Interviewer: The target is a DUF4440 domain-containing protein, possibly just one domain of it: MTDAIKKLFEEYEKAFNALEVEKQVALFAEHFISAGPLGSIALGRDEFARMAGKAAQFYRSVGQTSVKILRMDETAISGEYSMVKVRWGATFAKTGNKLIEFDVTYFIQKTGPEPKIIMFIAHQDEERAMKELGLLG

The starting nanobody, numbered sequentially along its chain, is: EVQLQASGGGLVQAGGSLRLSCAASRSLFGLFLMGWYRQAPGKQRELVASIFLNGIKSYPDSVKGRFAISRDNAENTVYLQMNSLKPEDTAVYYCNTSDILNISFWGQGTQVTVSS

Predicted complex (target, then binder):
Amino acid sequence: MTDAIKKLFEEYEKAFNALEVEKQVALFAEHFISAGPLGSIALGRDEFARMAGKAAQFYRSVGQTSVKILRMDETAISGEYSMVKVRWGATFAKTGNKLIEFDVTYFIQKTGPEPKIIMFIAHQDEERAMKELGLLG
Amino acid sequence: EVQLQASGGGLVQAGGSLRLSCAASRSLFGLFLMGWYRQAPGKQRELVASIFLNGIKSYPDSVKGRFAISRDNAENTVYLQMNSLKPEDTAVYYCNTSDILNISFWGQGTQVTVSS
């Protein structure tokens, strides 16, 4: 794990846990790709900030109590790019602090003054269909 | 408040149509991405339609041209119009939403049965 990548995800974890949207967004490139089981789309940083703001508002409404990185694995692609697989864990008061796990793979560009996320791929979690009832109010 | 509620399933003859609805709470409806999956017994869950917040839609080839996803912002509802139904479309259909931070929320499924 390179120190720059470790620091990036420490900042991301802190910002995500504190619902500090602007700090989360600052870790992303000006344009990046969001991908997942339902499709992919190119986004700008301003669009991301608006969507992350809506997500943060929702997390506050269900009482987010913790967001942490449970596991993180870096694979260097080149001197300029790394792939980072992350397992997140989140808990919410309205679900009795039941642990919700989700996996995301991030692609990091290291060519600028600071590393930036240029793409992420949300993984499908087959167990989430069985756990979704825990988020109902 | 019910967060995601899928409905509209039932029994239909081959060649027929059904319209599925997924009502979402306001807080879930506009998060980022909504979609429909289906799962037949003994098979893996598969995507059948998705719609991004900006209106971009996606379909796999197996349903393209027969299924149409749409959304009604006033009703916080996403629809799946299923036309020219085939016995192979028989499955439990689930709606889903994902936020941009990759937490996904699933509704209860609704059974669709297409008889020959």
């Amino acid at each position: 794990m390179t120190d720059a990548i470790k620091k990036l995800f420490e900042e991301y974890e802190k910002a995500f846990n504190a619902l500090e949207v602007e700090k989360q967004v600052a870790l992303f490139a000006e344009h990046f790709i969001s991908a997942g089981p339902l499709g992919s789309i190119a986004l700008g940083r301003d669009e991301f900030a608006r969507m992350a703001g809506k997500a943060a508002q929702f997390y506050r409404s269900v009482g987010q109590t913790s967001v942490k990185i449970l596991r993180m694995d870096e694979t260097a692609i080149s001197g300029e790019y790394s792939m980072v697989k992350v397992r997140w864990g989140a808990t919410f008061a309205k679900t009795g602090n039941k642990l919700i796990e989700f996996d995301v793979t991030y692609f990091i560009q290291k060519t600028g003054p600071e590393p930036k996320i240029i793409m992420f791929i949300a993984h499908q979690d087959e167990e989430r269909a069985m756990k979704e009832l825990g988020l109902l109010g | 408040e019910v967060q995601l509620q899928a409905s509209g399933g039932g029994l239909v003859q081959a060649g027929g149509s059904l319209r599925l609805s997924c009502a979402a709470s306001r807080s879930l409806f506009g998060l980022f991405l909504m979609g429909w999956y289906r799962q037949a017994p003994g098979k893996q869950r598969e995507l059948v339609a998705s719609i991004f917040l900006n209106g971009i839609k996606s379909y796999p080839d197996s349903v393209k041209g027969r299924f149409a996803i749409s959304r009604d912002n006033a009703e916080n509802t996403v629809y799946l119009q299923m036309n020219s139904l085939k016995p192979e479309d028989t499955a439990v259909y689930y709606c889903n939403t994902s936020d941009i931070l990759n937490i996904s929320f699933w509704g209860q499924g609704t059974q669709v049965t297409v008889s020959s």

Designer: All structures and binding effects here are computed, not measured.

Interviewer: The first mutant is p.Phe32His/p.Leu53Met/p.Ile103Glu. Phe32 in CDR1 rests on the target's Ile41, Leu43 and Met51, Leu53 in CDR2 grazes that methionine, and Ile103 in CDR3 meets target Tyr59, Phe92 and Phe102. How does it rank against the start?

Designer: Far below it in predicted binding, with no reliable pose. Putting polar or charged groups against two hydrophobic patches probably costs more in lost hydration than it returns.

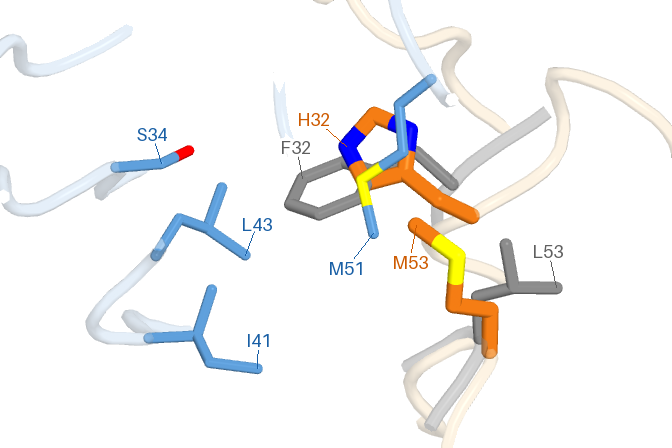
Binder p.Phe32His/p.Leu53Met overlaid on the earlier pose near target Ile41, Leu43 and Met51, with old side chains gray, new ones orange and target residues blue. The close-ups each come from a single predicted structure, whose polar contacts are dashed; only those that persist from model to model count as bonds in the text.

Interviewer: In p.Leu33Ile/p.Ser50Leu/p.Asp99Leu, Leu33 and CDR2's Ser50 both touch target Leu38, with Ser50 hydrogen-bonding to its backbone. CDR3's Asp99 lies against target Ala55 and bonds to Tyr59. Should I prioritize it?

Designer: No, predicted binding falls, and the placement is uncertain. Leucine can make neither hydrogen bond and may crowd position 50.

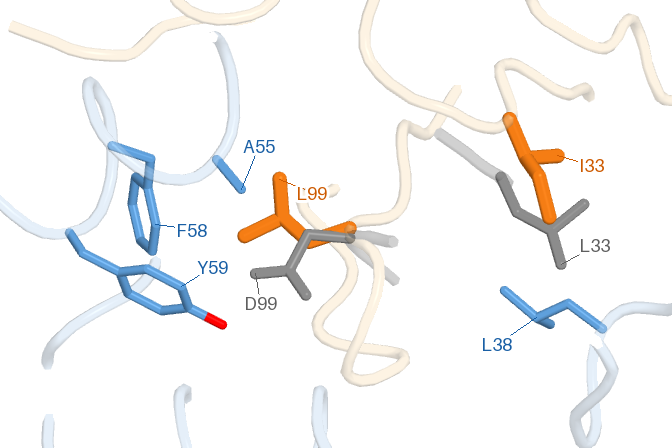
Binder p.Asp99Leu/p.Leu33Ile beside target Leu38, Ala55 and Tyr59.

Interviewer: Within CDR3, p.Ile100Val/p.Asn102Arg/p.Phe105Tyr changes Ile100, on target Leu43, Phe48, Met51 and Ala52; Asn102, on target Phe102, Val104, Phe120 and Ala122; and Phe105, on target Phe58 and Leu135. Better or worse?

Designer: Better, by prediction, so it becomes the best design so far. Arg102 hydrogen-bonds to target Ser34 and the backbones of Ser34 and Gly39, while lying along Ala35, Phe120 and Ala122. Val100 gives up target Leu43, and Tyr105 meets target Phe58, Leu133 and Leu136. Arginine's reach to that strand plausibly helps, though no mutation is tested alone.

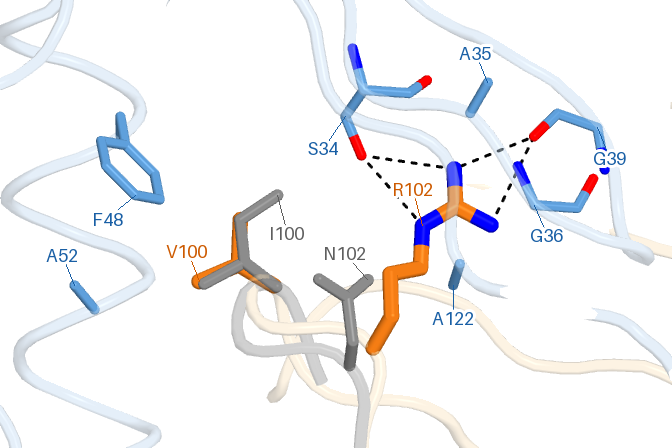
Binder p.Asn102Arg/p.Ile100Val with target Ser34, Gly39, Phe48 and Ala122.

Interviewer: Building on that, p.Ser27Thr/p.Leu31Phe/p.Ser50Ile alters CDR1's Ser27 and Leu31, touching target Phe58 and Lys54 respectively, plus the serine bonded to target Leu38. What happens to binding?

Designer: It likely drops sharply, and no convincing complex emerges. All three side chains grow, and branched isoleucine may not fit beside target Leu38.

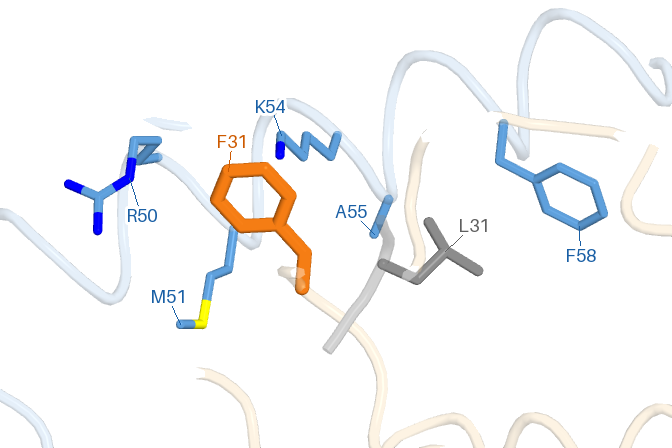
Binder p.Leu31Phe overlaid on the earlier pose near target Met51, Lys54 and Phe58.

Interviewer: What's the verdict on p.Asp99Gly/p.Val100Leu? Asp99 bonds to target Tyr59, and Val100 sits on target Phe48, Met51 and Ala52.

Designer: Strongly unfavourable in the prediction, without a dependable pose. Glycine removes the hydrogen bond and may loosen CDR3, while leucine's shape may suit that helix less.

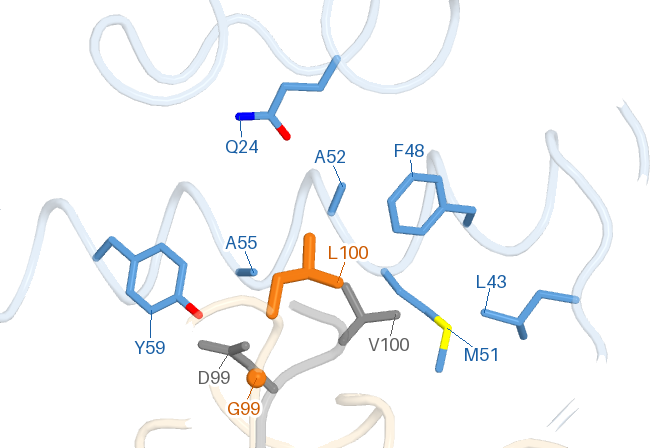
Binder p.Val100Leu/p.Asp99Gly near target Phe48, Met51, Ala52 and Tyr59.

Interviewer: In p.Gly30Arg/p.Tyr105Phe, CDR1's Gly30 brushes target Lys54, and Tyr105 contacts target Phe58, Leu133 and Leu136. Where does it rank?

Designer: Far below the best design so far in modelled binding, with no settled placement. The start accommodates Phe105, so I suspect the arginine, which brings bulk and positive charge near a lysine.

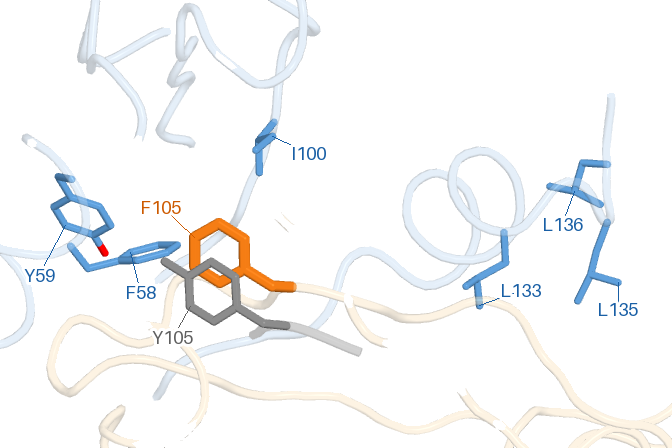
Binder p.Tyr105Phe among target Phe58, Leu133 and Leu136.

Interviewer: Should I prioritize p.Ser27Asp/p.Asn54Glu? Ser27 touches target Phe58, and CDR2's Asn54 only skims target Ile41.

Designer: No, expected binding falls steeply and the pose is unresolved. Carboxylates may be unwelcome beside these hydrophobic residues, though such modest contacts hardly explain so large a loss.

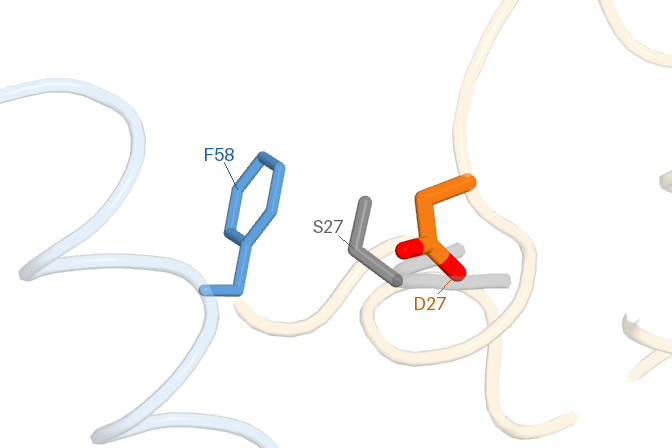
Binder p.Ser27Asp next to target Phe58.

Interviewer: For p.Phe32Leu/p.Leu101Ile, Phe32 covers target Ile41, Leu43 and Met51, and CDR3's Leu101 nestles among target Phe16, Gln24, Phe48 and Tyr59. Better or worse?

Designer: Predicted to be much worse, with no trustworthy pose. Both remain hydrophobic, so shape seems to matter: leucine lacks the flat ring, and isoleucine branches closer to the backbone.

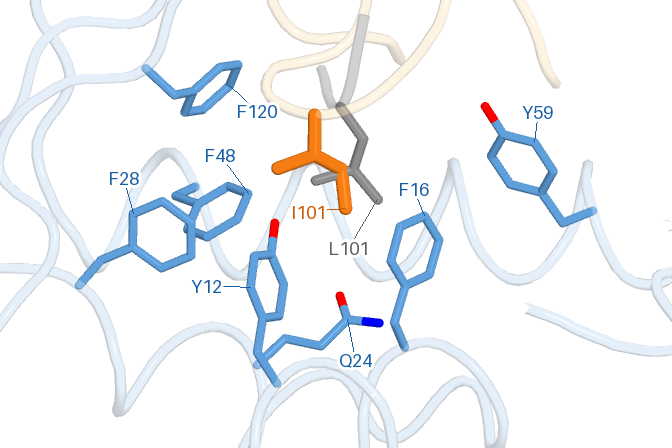
Binder p.Leu101Ile among target Phe16, Gln24, Phe48 and Tyr59.

Interviewer: What happens with p.Leu33Lys/p.Leu101Gly, replacing the leucine against target Leu38 and the one in that aromatic pocket?

Designer: Binding likely plummets, and the nanobody finds no clear position. Glycine would leave the pocket empty, and lysine would bring charge to a nonpolar contact.

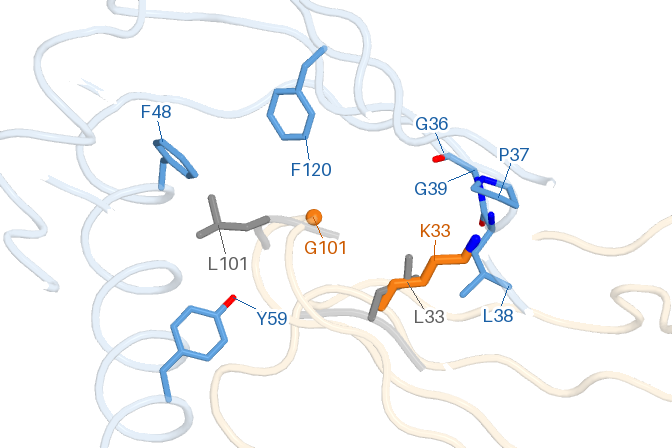
Binder p.Leu101Gly/p.Leu33Lys overlaid on the earlier pose near target Leu38, Phe48 and Tyr59.

Interviewer: In p.Phe29Gly/p.Asn96Val, CDR1's Phe29 has no consistent target contact, and CDR3's Asn96 just reaches target Leu38. The verdict?

Designer: Favourable: predicted binding improves, and this is now the best design so far. Val96 presses against target Leu38, and Gly29 grazes target Lys54, Ala55 and Phe58. In the framework, Arg45 gains a salt bridge to target Glu127 and Trp106 meets target Asp125, while binder residues 27, 31 and 99 lose some packing. Valine's nonpolar surface may suit the leucine, and glycine may let CDR1 resettle.

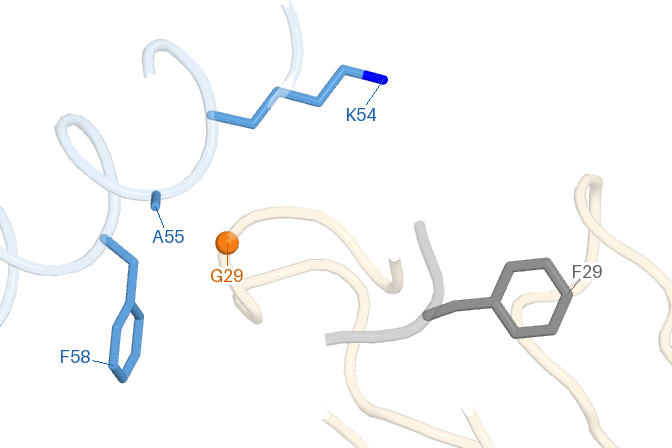
Binder p.Phe29Gly, with the old binder overlaid on the new pose, near target Lys54, Ala55 and Phe58.

Interviewer: From there, p.Arg26Glu/p.Ser50Gly changes CDR1's Arg26, which has no stable partner, and removes Ser50's bond to the target's Leu38 backbone. How does it rank?

Designer: Above the best design so far in predicted binding, so it takes over. Glu26 forms a salt bridge with target Lys54, Gly50 lightly touches target Leu38, and framework Leu4 picks up target Leu136. The charge reversal plausibly helps. The serine's bond appears dispensable, so crowding better explains the earlier mutants at 50.

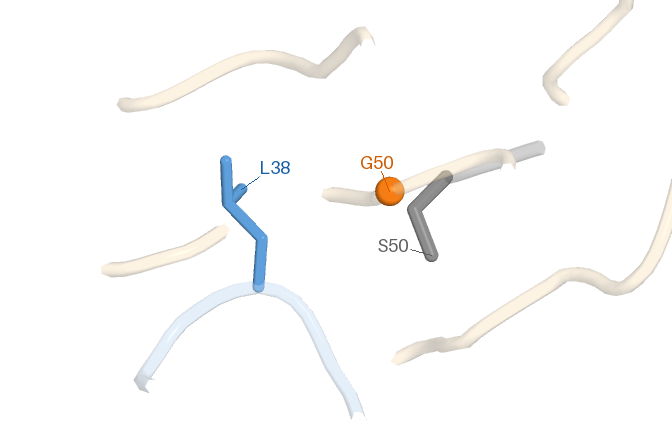
Binder p.Ser50Gly beside target Leu38.

Interviewer: Should I prioritize p.Gly30Phe/p.Asp99Leu? Gly30 now skims target Met51 and Lys54, and Asp99 still touches target Ala55 and bonds to Tyr59.

Designer: No, computed binding falls a long way. The pose shifts: Phe30 meets target Lys54, Leu99 meets target Lys54 and Phe58, and Leu101 gains target Ser34 through Gly36. The bond to target Tyr59 goes, along with the binder's Leu4 and Leu28 packing and framework Tyr37's bond to target Asp125. Added bulk may displace the nanobody.

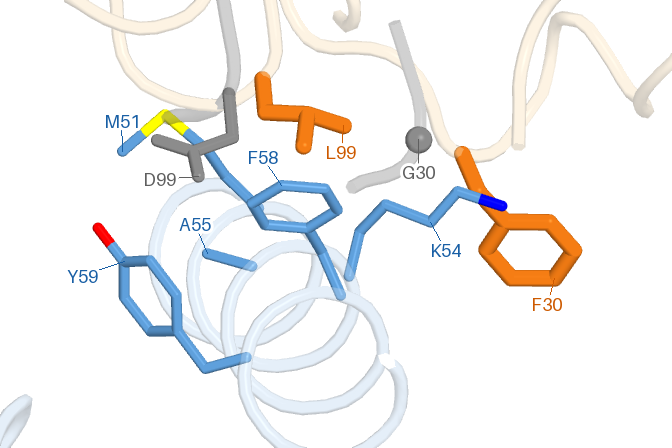
Binder p.Asp99Leu/p.Gly30Phe near target Lys54, Phe58 and Tyr59.

Interviewer: In p.Gly29Leu/p.Leu33Tyr/p.Ser104Asn, Gly29 skirts the target helix around Lys54, Leu33 contacts target Leu38, and CDR3's Ser104 hydrogen-bonds to target Asp125. Better or worse?

Designer: Far worse as modelled, with no credible pose. Tyrosine may be too large at 33, and asparagine may misplace the hydrogen bond. Position 29 once held phenylalanine, so bulk there is a weaker suspect.

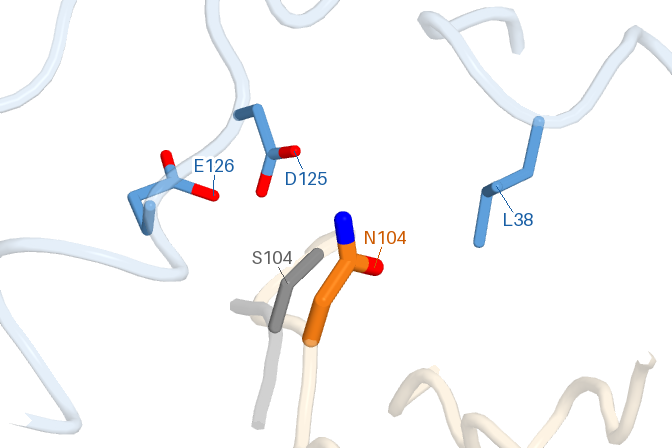
Binder p.Ser104Asn near target Asp125 and Glu126.

Interviewer: What happens with p.Gly50Gln/p.Ile103Leu? Gly50 lies close to target Leu38, and Ile103 rests on target Tyr59 and Phe102.

Designer: Binding likely goes far down, and the placement is unreliable. Glutamine fits the pattern of crowding at 50, though losing isoleucine's shape could also contribute.

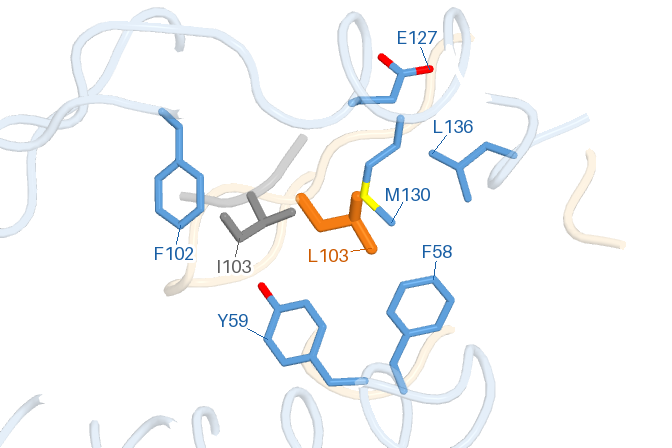
Binder p.Ile103Leu beside target Tyr59 and Phe102.

Interviewer: And the verdict on p.Phe32Tyr/p.Asp99Asn, changing the ring on target Ile41, Leu43 and Met51 and the acid bonded to target Tyr59?

Designer: Very unfavourable for predicted binding, with no firm pose. The added hydroxyl may lack room or a partner, and a neutral amide accepts hydrogen bonds less strongly than a carboxylate.

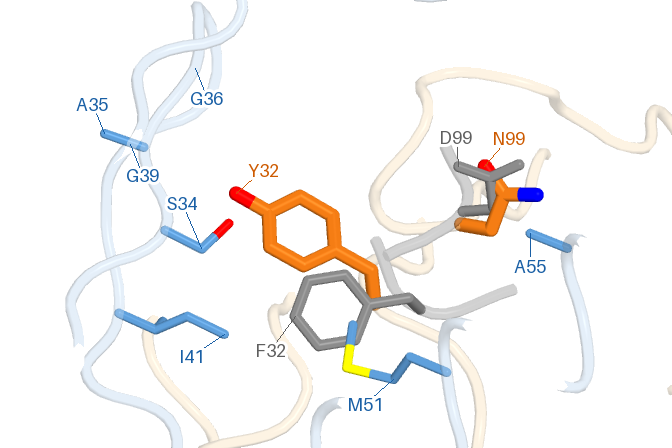
Binder p.Phe32Tyr/p.Asp99Asn near target Ile41, Met51 and Ala55.

Interviewer: Which design is best overall?

Designer: The one carrying p.Arg26Glu/p.Phe29Gly/p.Ser50Gly/p.Asn96Val/p.Ile100Val/p.Asn102Arg/p.Phe105Tyr, predicted to bind far better than the start, with a confidently modelled interface: EVQLQASGGGLVQAGGSLRLSCAASESLGGLFLMGWYRQAPGKQRELVAGIFLNGIKSYPDSVKGRFAISRDNAENTVYLQMNSLKPEDTAVYYCVTSDVLRISYWGQGTQVTVSS

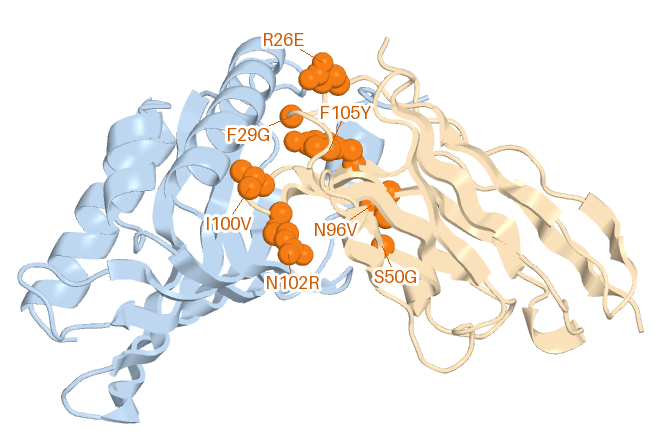
The final complex, target pale blue and binder pale orange, with side chains that differ from the start as orange spheres.

Interviewer: What does this target want from a binder?

Designer: The predictions favor closely fitted hydrophobic side chains. The binder's Val100, Leu101 and Ile103 cover the largely aromatic surface of target Phe16, Phe48, Tyr59 and Phe102. Its Phe32 and Phe52 lie on target Ile41, its Leu33 and Val96 flank target Leu38, and its Leu28 and Tyr105 meet target Phe58 and Leu136.

They also favor matched polar partners: binder Arg102 for target Ser34 and nearby backbone, Asp99 for target Tyr59, Glu26 for target Lys54, Tyr37 and Ser104 for target Asp125, and Arg45 for target Glu127.

They disfavor bulk at binder positions 30 and 50, charge against hydrophobic patches, and even conservative replacements at 32, 33, 99, 101 and 103. Every mutant combines mutations, so these individual preferences remain inferences.